The target is a phosphatase from the bacterial order Alteromonadales.

Target sequence: MVKYLLHLFALTGLYLASVNLVTADETESYSRLSGLENFQVNNESMMSSGQPNQQQFEALQAIGVTKVIDLIPSDRSEESALMAKLGLTYHNIPVVWENPRVEDFEHYVTLMQLSDGNDGITLTHCKLNWRGAAFTYLYRVTQLNESEAIAKKDLLAIWQPDEIWQKFIDDVKAKY

The site spans strand residues Val41, Asn43, Met47 and Ile121, helix residues Ala62, Ile63 and Ile150, and loops that include Leu33, Phe39, Glu44 and Asp119. It offers hydrophobic side chains mixed with acidic ones. The binder is a 112-residue nanobody, numbered sequentially along its chain and not by an antibody scheme.

Starting sequence: EVQLVESGGGLVQAGGSLRLSCVASGINVEDHNLAWYRQPPGNERDWVATIVFEFTPEADSVKGRFTVSRDNAKNTLYLQMNSLEPEDTATYYCWDRRSKIWGQGTLVTVSS

Backbone model:
Amino acid sequence: MVKYLLHLFALTGLYLASVNLVTADETESYSRLSGLENFQVNNESMMSSGQPNQQQFEALQAIGVTKVIDLIPSDRSEESALMAKLGLTYHNIPVVWENPRVEDFEHYVTLMQLSDGNDGITLTHCKLNWRGAAFTYLYRVTQLNESEAIAKKDLLAIWQPDEIWQKFIDDVKAKY
Amino acid sequence: EVQLVESGGGLVQAGGSLRLSCVASGINVEDHNLAWYRQPPGNERDWVATIVFEFTPEADSVKGRFTVSRDNAKNTLYLQMNSLEPEDTATYYCWDRRSKIWGQGTLVTVSS
């Protein structure tokens, strides 16, 4: 279990005890990604998760995320503005839950390969990492040639795709 | 100044085991995204395994044979390599993603 609590009061006029006995490492280490839904480190260059808040985006940036691909449909202007503030590269592919399309994945592949992808980590996220788990799995097996055993384990740790999403997965694999 | 110093490489027979160490200074290994890479003779550097918080993803080629870990008190990253194969022969490097600093490497040679 990872503790992710941030406390503004702990270090004021009482710093002496806090600094010497309880180092900030336990609070800082655990508070960074506490509560980030279904977070995964998929490989050397890919992470996936449910929807991060600002503190969680800052923590992800600190561990190497430079690019964010957001799969949530609807108005994403608030997140887009946050990404600009943090200096993270941001793209949105509105993947409709009831109708994921092969063209959505084709767009995802283009964005994954668009920049100088040699030195940054891409975070793929949606609300709960259900869409993200499917998209990262498909990228890993169709584009990176990772084994089914490794990539599918990550997908199934999040969810078992239903009939619609399994058909989407099958259609993508038939194309690649 | 960030420094990463690998050790533990050597000659080992196929099927054997080695543990590599990477001693860090200038960073805390607990708070960083750290990785092992390897460079086989005449080839490019390949990712082996990563440790960030509790997550330890690994490359297909080493799955189930290699384990990455760390000792925060010694500020040291480890790579436990089991069931070694001749194809594991390489110079092994540790790498800190935040600072982009590489260690100098340690050579592992696996004989048949």

All structures and changes in binding described here are computer predictions, not laboratory measurements. Each mutant is built from and compared with the reference, the best design so far, which is initially the starting sequence.

## Mutant 1: Phe55Val and Arg97Lys

The binder's Phe55, in CDR2, rests against target Phe39 and Val41. Its Arg97, in CDR3, hydrogen-bonds to the backbone of target Glu44 and Asp119 and touches Gly64 and Ile121. With both replaced, predicted binding is much weaker, and no reliable pose emerges. Valine offers less surface, and lysine keeps the charge without arginine's broad hydrogen-bonding group; either could be responsible.

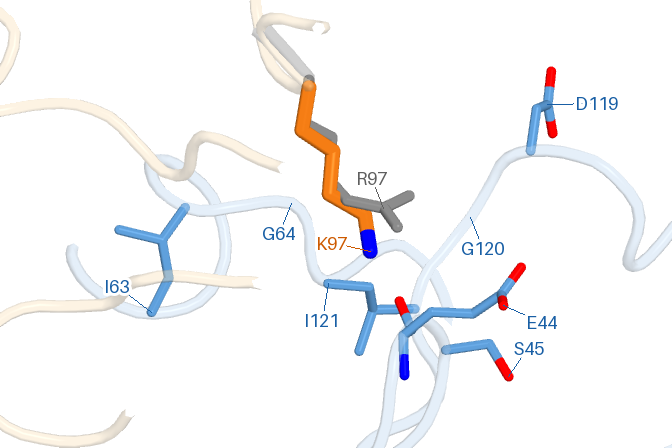
Arg97Lys on the reference pose near target Glu44, Asp119 and Ile121, with the old side chain gray, the new one orange and target residues blue. The close-ups each come from a single predicted structure, whose polar contacts are dashed; the discussion ignores those that don't recur across predictions.

## Mutant 2: Asn33Asp and Arg97Lys

Arg97Lys is now paired with a substitution at CDR1's Asn33, which contacts target Ile63 and hydrogen-bonds to its backbone. The modelled interaction gets far weaker, and the binder's placement is uncertain. Aspartate lacks asparagine's side-chain hydrogen-bond donor and puts a charge beside a hydrophobic residue, but its effect cannot be separated from the lysine's.

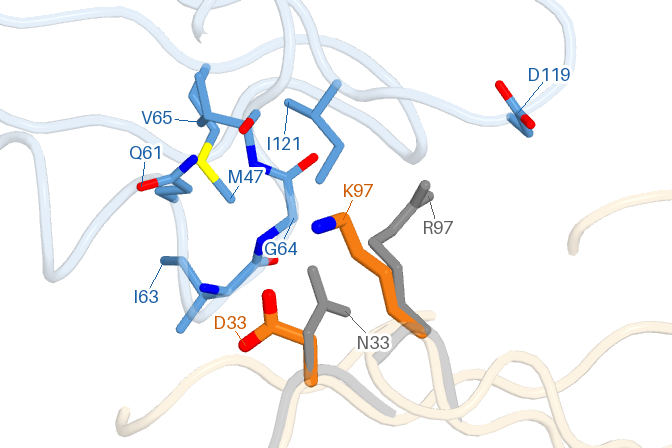
Asn33Asp and Arg97Lys on the reference pose, near target Met47, Ile63 and Asp119.

## Mutant 3: Asn33Leu

Here the binder's Asn33, the partner of target Ile63, alone becomes leucine, similar in size but nonpolar. Predicted binding is much weaker. There is no dependable pose to inspect, though the side-chain hydrogen bond may matter in this particular background.

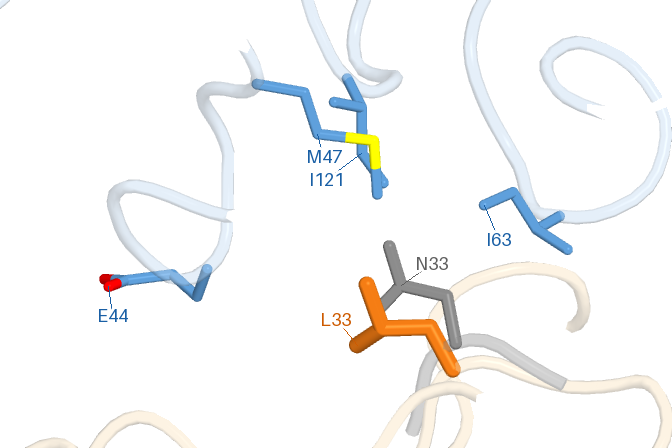
Asn33Leu beside target Met47, Ile63 and Ile121.

## Mutant 4: Thr50Leu and Pro57Tyr

In CDR2, Thr50 only grazes target Glu44, while Pro57 lies against target Val41. Enlarging both makes the modelled interaction far weaker, with no trustworthy pose. Crowding against the target strand is plausible, but could come from either position.

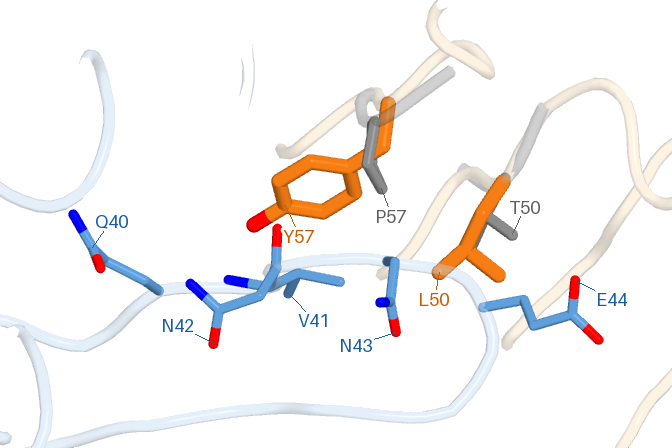
Thr50Leu and Pro57Tyr on the reference pose, along target Gln40 to Glu44.

## Mutant 5: Pro57Trp

Tryptophan alone replaces the binder's Pro57, next to target Val41. Predicted binding is much weaker, and the complex is poorly defined. Together with the tyrosine mutant, this suggests too little room for an aromatic ring.

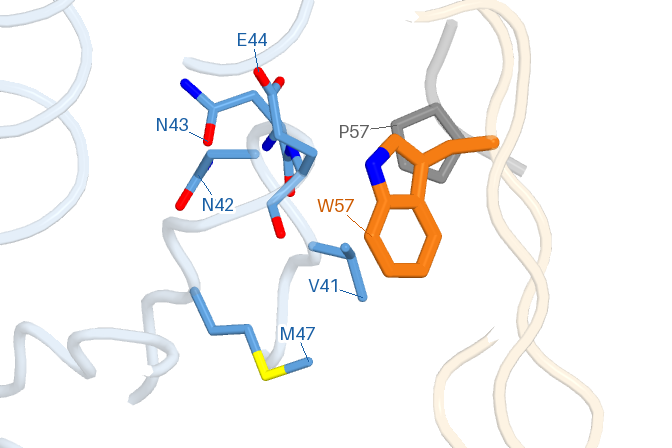
Pro57Trp near target Val41, Asn43 and Glu44.

## Mutant 6: Arg97Pro

The binder's Arg97, which reaches the backbone of target Glu44 and Asp119, becomes proline. The modelled interaction gets far weaker, leaving no credible pose. Proline has neither the reach nor the hydrogen-bond donors of arginine, and it may also distort CDR3.

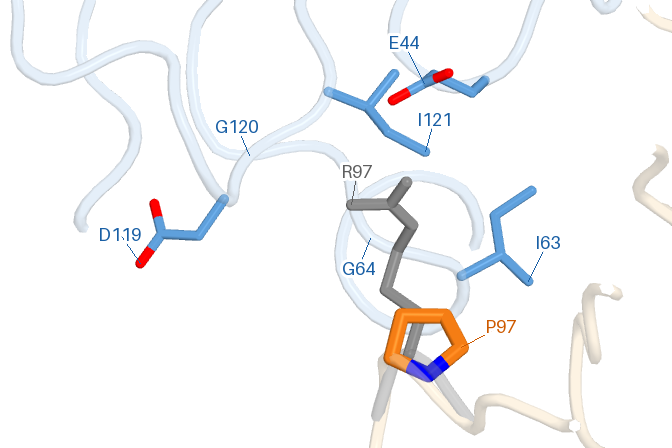
Arg97Pro on the reference pose, near target Glu44, Asp119 and Ile121.

## Mutant 7: Arg98Gln

CDR3's Arg98 hydrogen-bonds to the backbone of target Ala62. With glutamine in its place, predicted binding is stronger, and this mutant becomes the reference. Gln98 keeps that bond, while binder Arg97 loses its contact with target Gly64. A neutral amide evidently suffices here, although the contacts do not explain the gain.

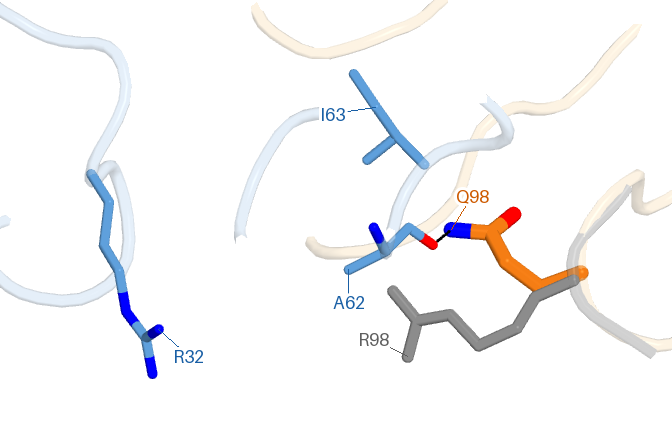
Arg98Gln near target Arg32, Ala62 and Ile63.

## Mutant 8: Phe53Ala and Pro57Ala

In the reference, CDR2's Phe53 contacts target Leu33 and Ile63, and Pro57 touches target Val41 and Asn43. When both become alanine, the modelled interaction gets much stronger, and both are carried forward.

Ala53 now meets target Tyr30, and Ala57 stays against Val41. Binder Val52 and Phe55 lose contact with Val41, and binder Lys100 loses its salt bridge to target Asp119. A better design can therefore have given up contacts. CDR2 may settle more comfortably, but this pair alone cannot show which alanine helps.

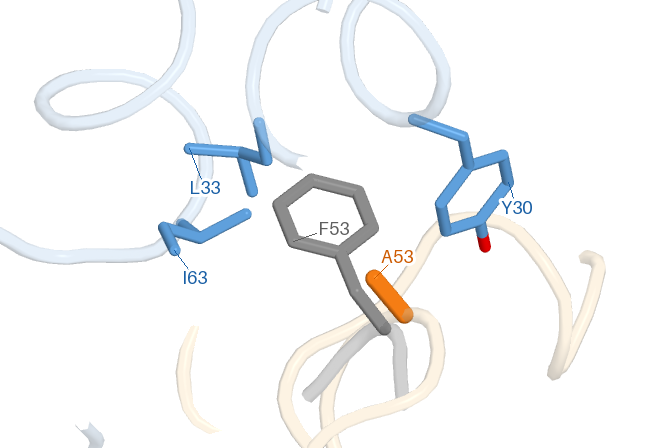
Phe53Ala near target Tyr30, Leu33 and Ile63.

## Mutant 9: Arg97Ser

The binder's Arg97 still bonds to the backbone of target Glu44 and Asp119 and leans on Ile121. Shortening it to serine makes predicted binding much weaker. Ser97 bonds to the backbone of target Ile63 instead, and the pose shifts. Binder Tyr37 loses target Glu44, Ala53 loses target Tyr30, and Glu30 approaches the like-charged target Glu28. Added contacts from binder Gln98 do not compensate. Arginine's long reach probably helps hold the whole binder in position.

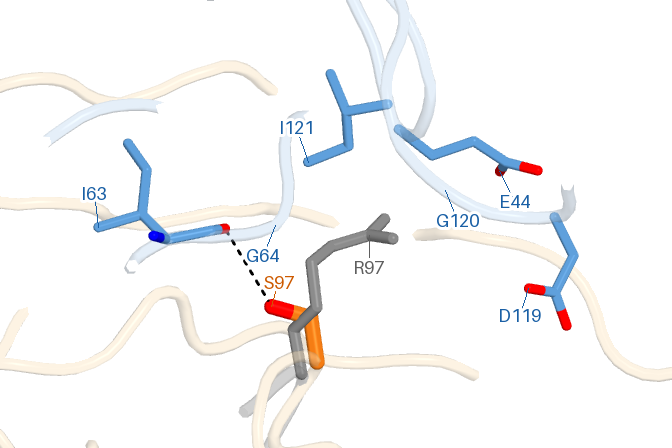
Arg97Ser near target Glu44, Ile63, Asp119 and Ile121.

## Mutant 10: Phe55Val

The binder's Phe55, now lying against only target Phe39, is changed on its own. The modelled interaction gets weaker. Val55 touches target Phe39, Gln40 and Val41, and binder Gln98 gains contacts, while Ala53 leaves target Tyr30. Touching more neighbors need not mean fitting better: an aromatic ring likely suits Phe39 more than a short branched side chain does.

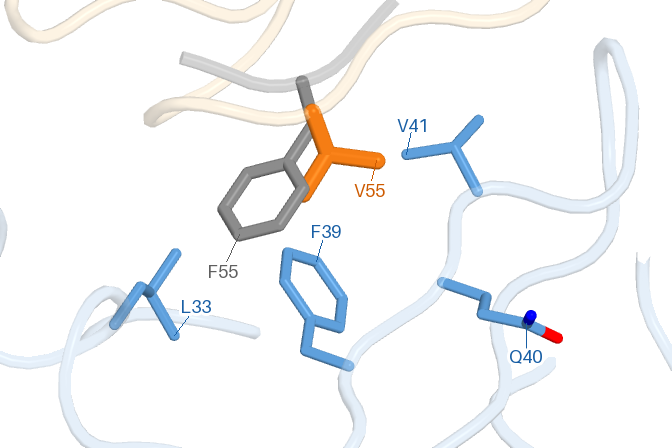
Phe55Val near target Phe39, Gln40 and Val41.

## Mutant 11: Asn33Val and Arg97His

These substitutions replace binder Asn33, bonded to the backbone of target Ile63, and Arg97, bonded to that of Glu44 and Asp119. Predicted binding is far weaker. Val33 still touches Ile63 and His97 touches Ile121, but their positions' hydrogen bonds are gone. Binder Val52 also loses Ile63, and Asp60 loses a bond to target Ser147. Nonpolar contact seems insufficient, though the blame cannot be divided.

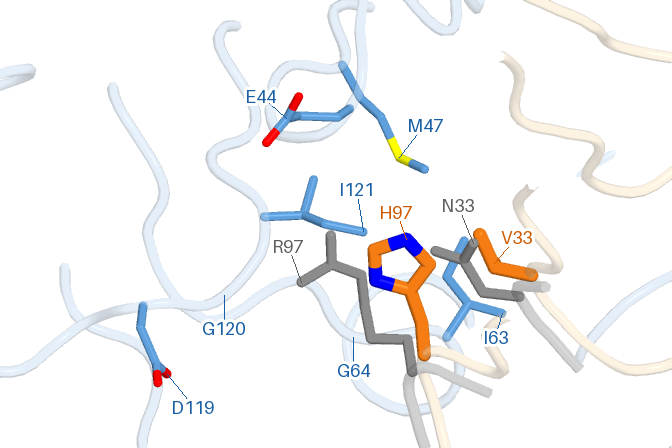
Asn33Val and Arg97His near target Glu44, Ile63, Asp119 and Ile121.

## Mutant 12: Asp31Ser

CDR1's Asp31 touches target Tyr30 and hydrogen-bonds to it through the binder backbone. With serine, the modelled interaction is essentially unchanged, so the reference stays. Ser31 contacts and hydrogen-bonds to target Glu26 instead, apparently an even trade.

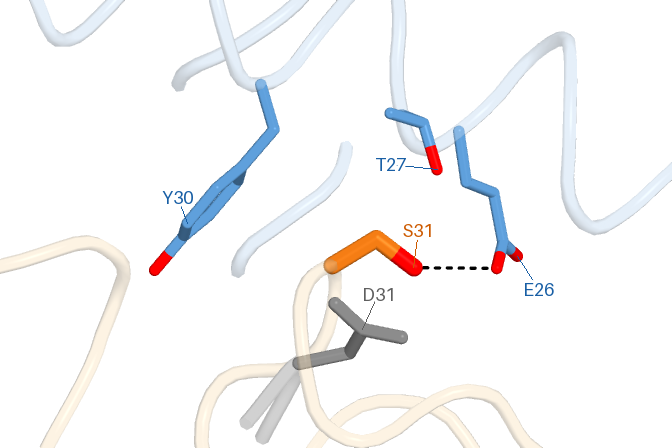
Asp31Ser near target Glu26, Thr27 and Tyr30.

## Mutant 13: Val52Trp and Phe55Tyr

In CDR2, Val52 sits against target Ile63 and Phe55 against target Phe39. Predicted binding is much weaker after these substitutions, and no convincing pose is found. Tryptophan may overfill the space, or tyrosine's hydroxyl may be poorly accommodated; neither is tested alone.

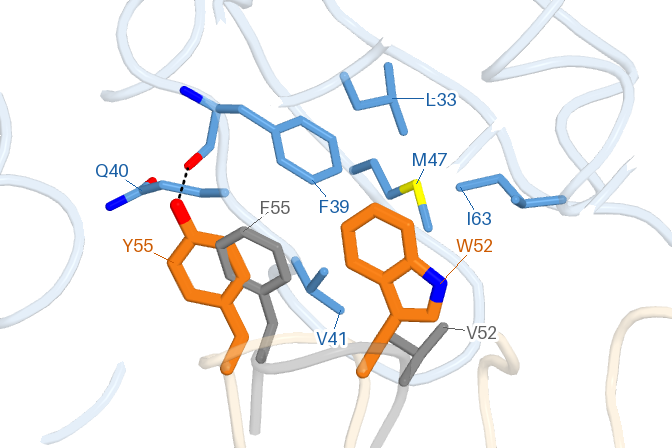
Val52Trp and Phe55Tyr near target Leu33, Phe39, Val41 and Ile63.

## Mutant 14: His32Val

CDR1's His32 makes only a glancing contact with target Tyr30. On changing it to valine, the modelled interaction gets weaker. Val32 has no persistent target partner. So small a contact hardly explains the loss, and histidine may instead support the loop's shape.

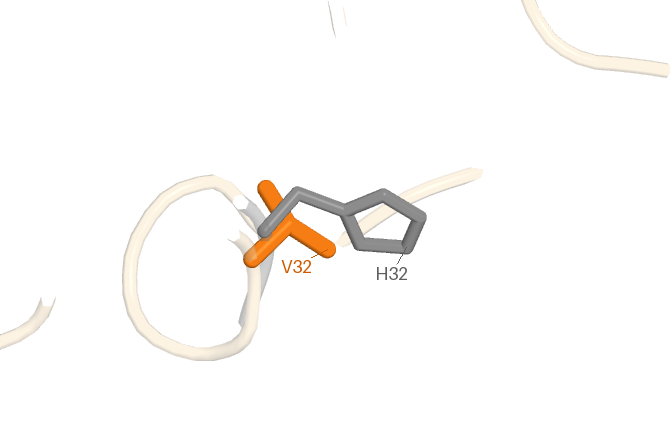
His32Val, with no target residue close enough to be drawn.

## Mutant 15: Asn33Leu and Gln98Gly

Binder Asn33 and Gln98 hydrogen-bond to the backbone of target Ile63 and Ala62, respectively. With leucine and glycine, predicted binding is about the same, and the reference is retained.

Leu33 just brushes target Met47, Ile63 and Ile121, and Gly98 makes no lasting contact. Binder Asp60 loses a bond to target Ser147, and Arg97 loses its bond to Glu44. These losses do not explain the neutral outcome. Since Asn33Leu was very costly in the starting design, its effect appears to depend on context, whether the accompanying glycine or the altered CDR2.

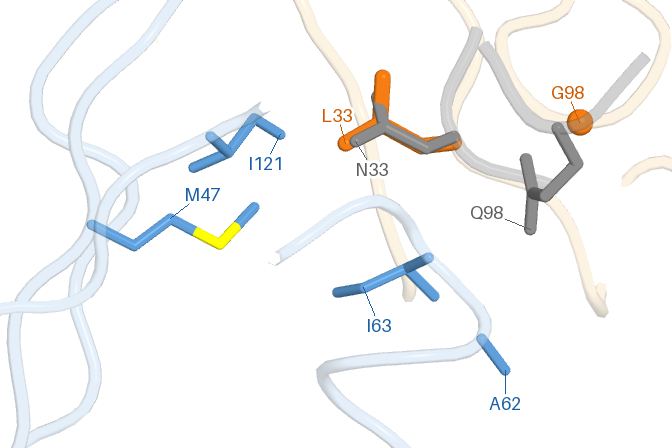
Asn33Leu and Gln98Gly near target Met47, Ala62, Ile63 and Ile121.

## Mutant 16: Ala57Trp

The binder's Ala57, resting against target Val41, becomes tryptophan. The modelled interaction gets much weaker, and the binder cannot be placed reliably. Tryptophan has now been costly here in two backgrounds, which supports the inference of a tight space.

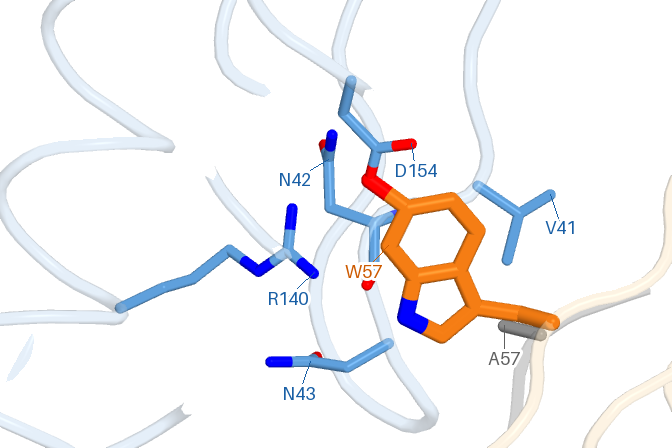
Ala57Trp near target Val41, Asn43, Arg140 and Asp154.

## Mutant 17: Ala53Phe

The binder's Ala53, which touches target Tyr30, returns to phenylalanine. Predicted binding is stronger, and the substitution is kept. The ring contacts target Ser31, Leu33 and Ile63, probably covering hydrophobic surface that alanine cannot reach, and binder Gln98 now also rests against target Ala62.

This design differs from mutant 7 only by Pro57Ala, so that substitution earns the credit for the gain in mutant 8. Removing proline's ring may relieve crowding or free the loop's backbone.

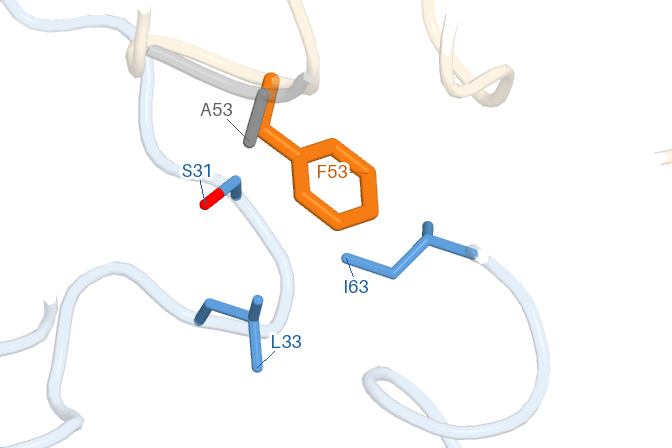
Ala53Phe near target Ser31, Leu33 and Ile63, with the earlier binder laid onto the new pose.

## What the target asks of a binder

The best design overall is mutant 17, which differs from the start by Pro57Ala and Arg98Gln. Its predicted binding is much stronger than the start's, and its interface is modelled with confidence.

Final sequence: EVQLVESGGGLVQAGGSLRLSCVASGINVEDHNLAWYRQPPGNERDWVATIVFEFTAEADSVKGRFTVSRDNAKNTLYLQMNSLEPEDTATYYCWDRQSKIWGQGTLVTVSS

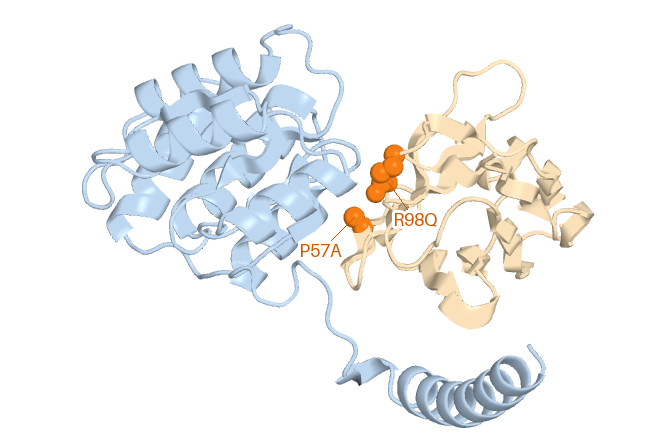
The final complex, with the target pale blue, the binder pale orange and side chains that differ from the start as orange spheres.

The predictions favor a hydrophobic CDR2 with carefully matched sizes: phenylalanine at binder position 53 against target Leu33 and Ile63, phenylalanine at 55 against Phe39, and a small alanine at 57 against Val41. Binder Val52 adds contact with Ile63.

They also favor polar side chains that reach the target's backbone. Binder position 97 does best as arginine, which reaches target Glu44 and lies along Ile121; every mutant replacing it is predicted to bind much more weakly. At 98, glutamine is preferred to arginine beside target Ala62. Asparagine at 33, bonded to target Ile63, is the safer choice, although leucine is tolerated in one context. Binder position 31 accepts aspartate or serine, while 32 prefers histidine to valine.

The binder's framework contributes too, with Tyr37 and Trp47 at target Glu44, and Asp60 and Lys63 at target Ile150. Asp60 also bonds to target Ser147 but lies near the like-charged Glu146. None of these framework positions is varied, so their preferences remain open.

The changes to avoid, on these predictions, are bulky aromatics at binder position 57, smaller side chains in place of the rings at 53 and 55, and any loss of the arginine at 97.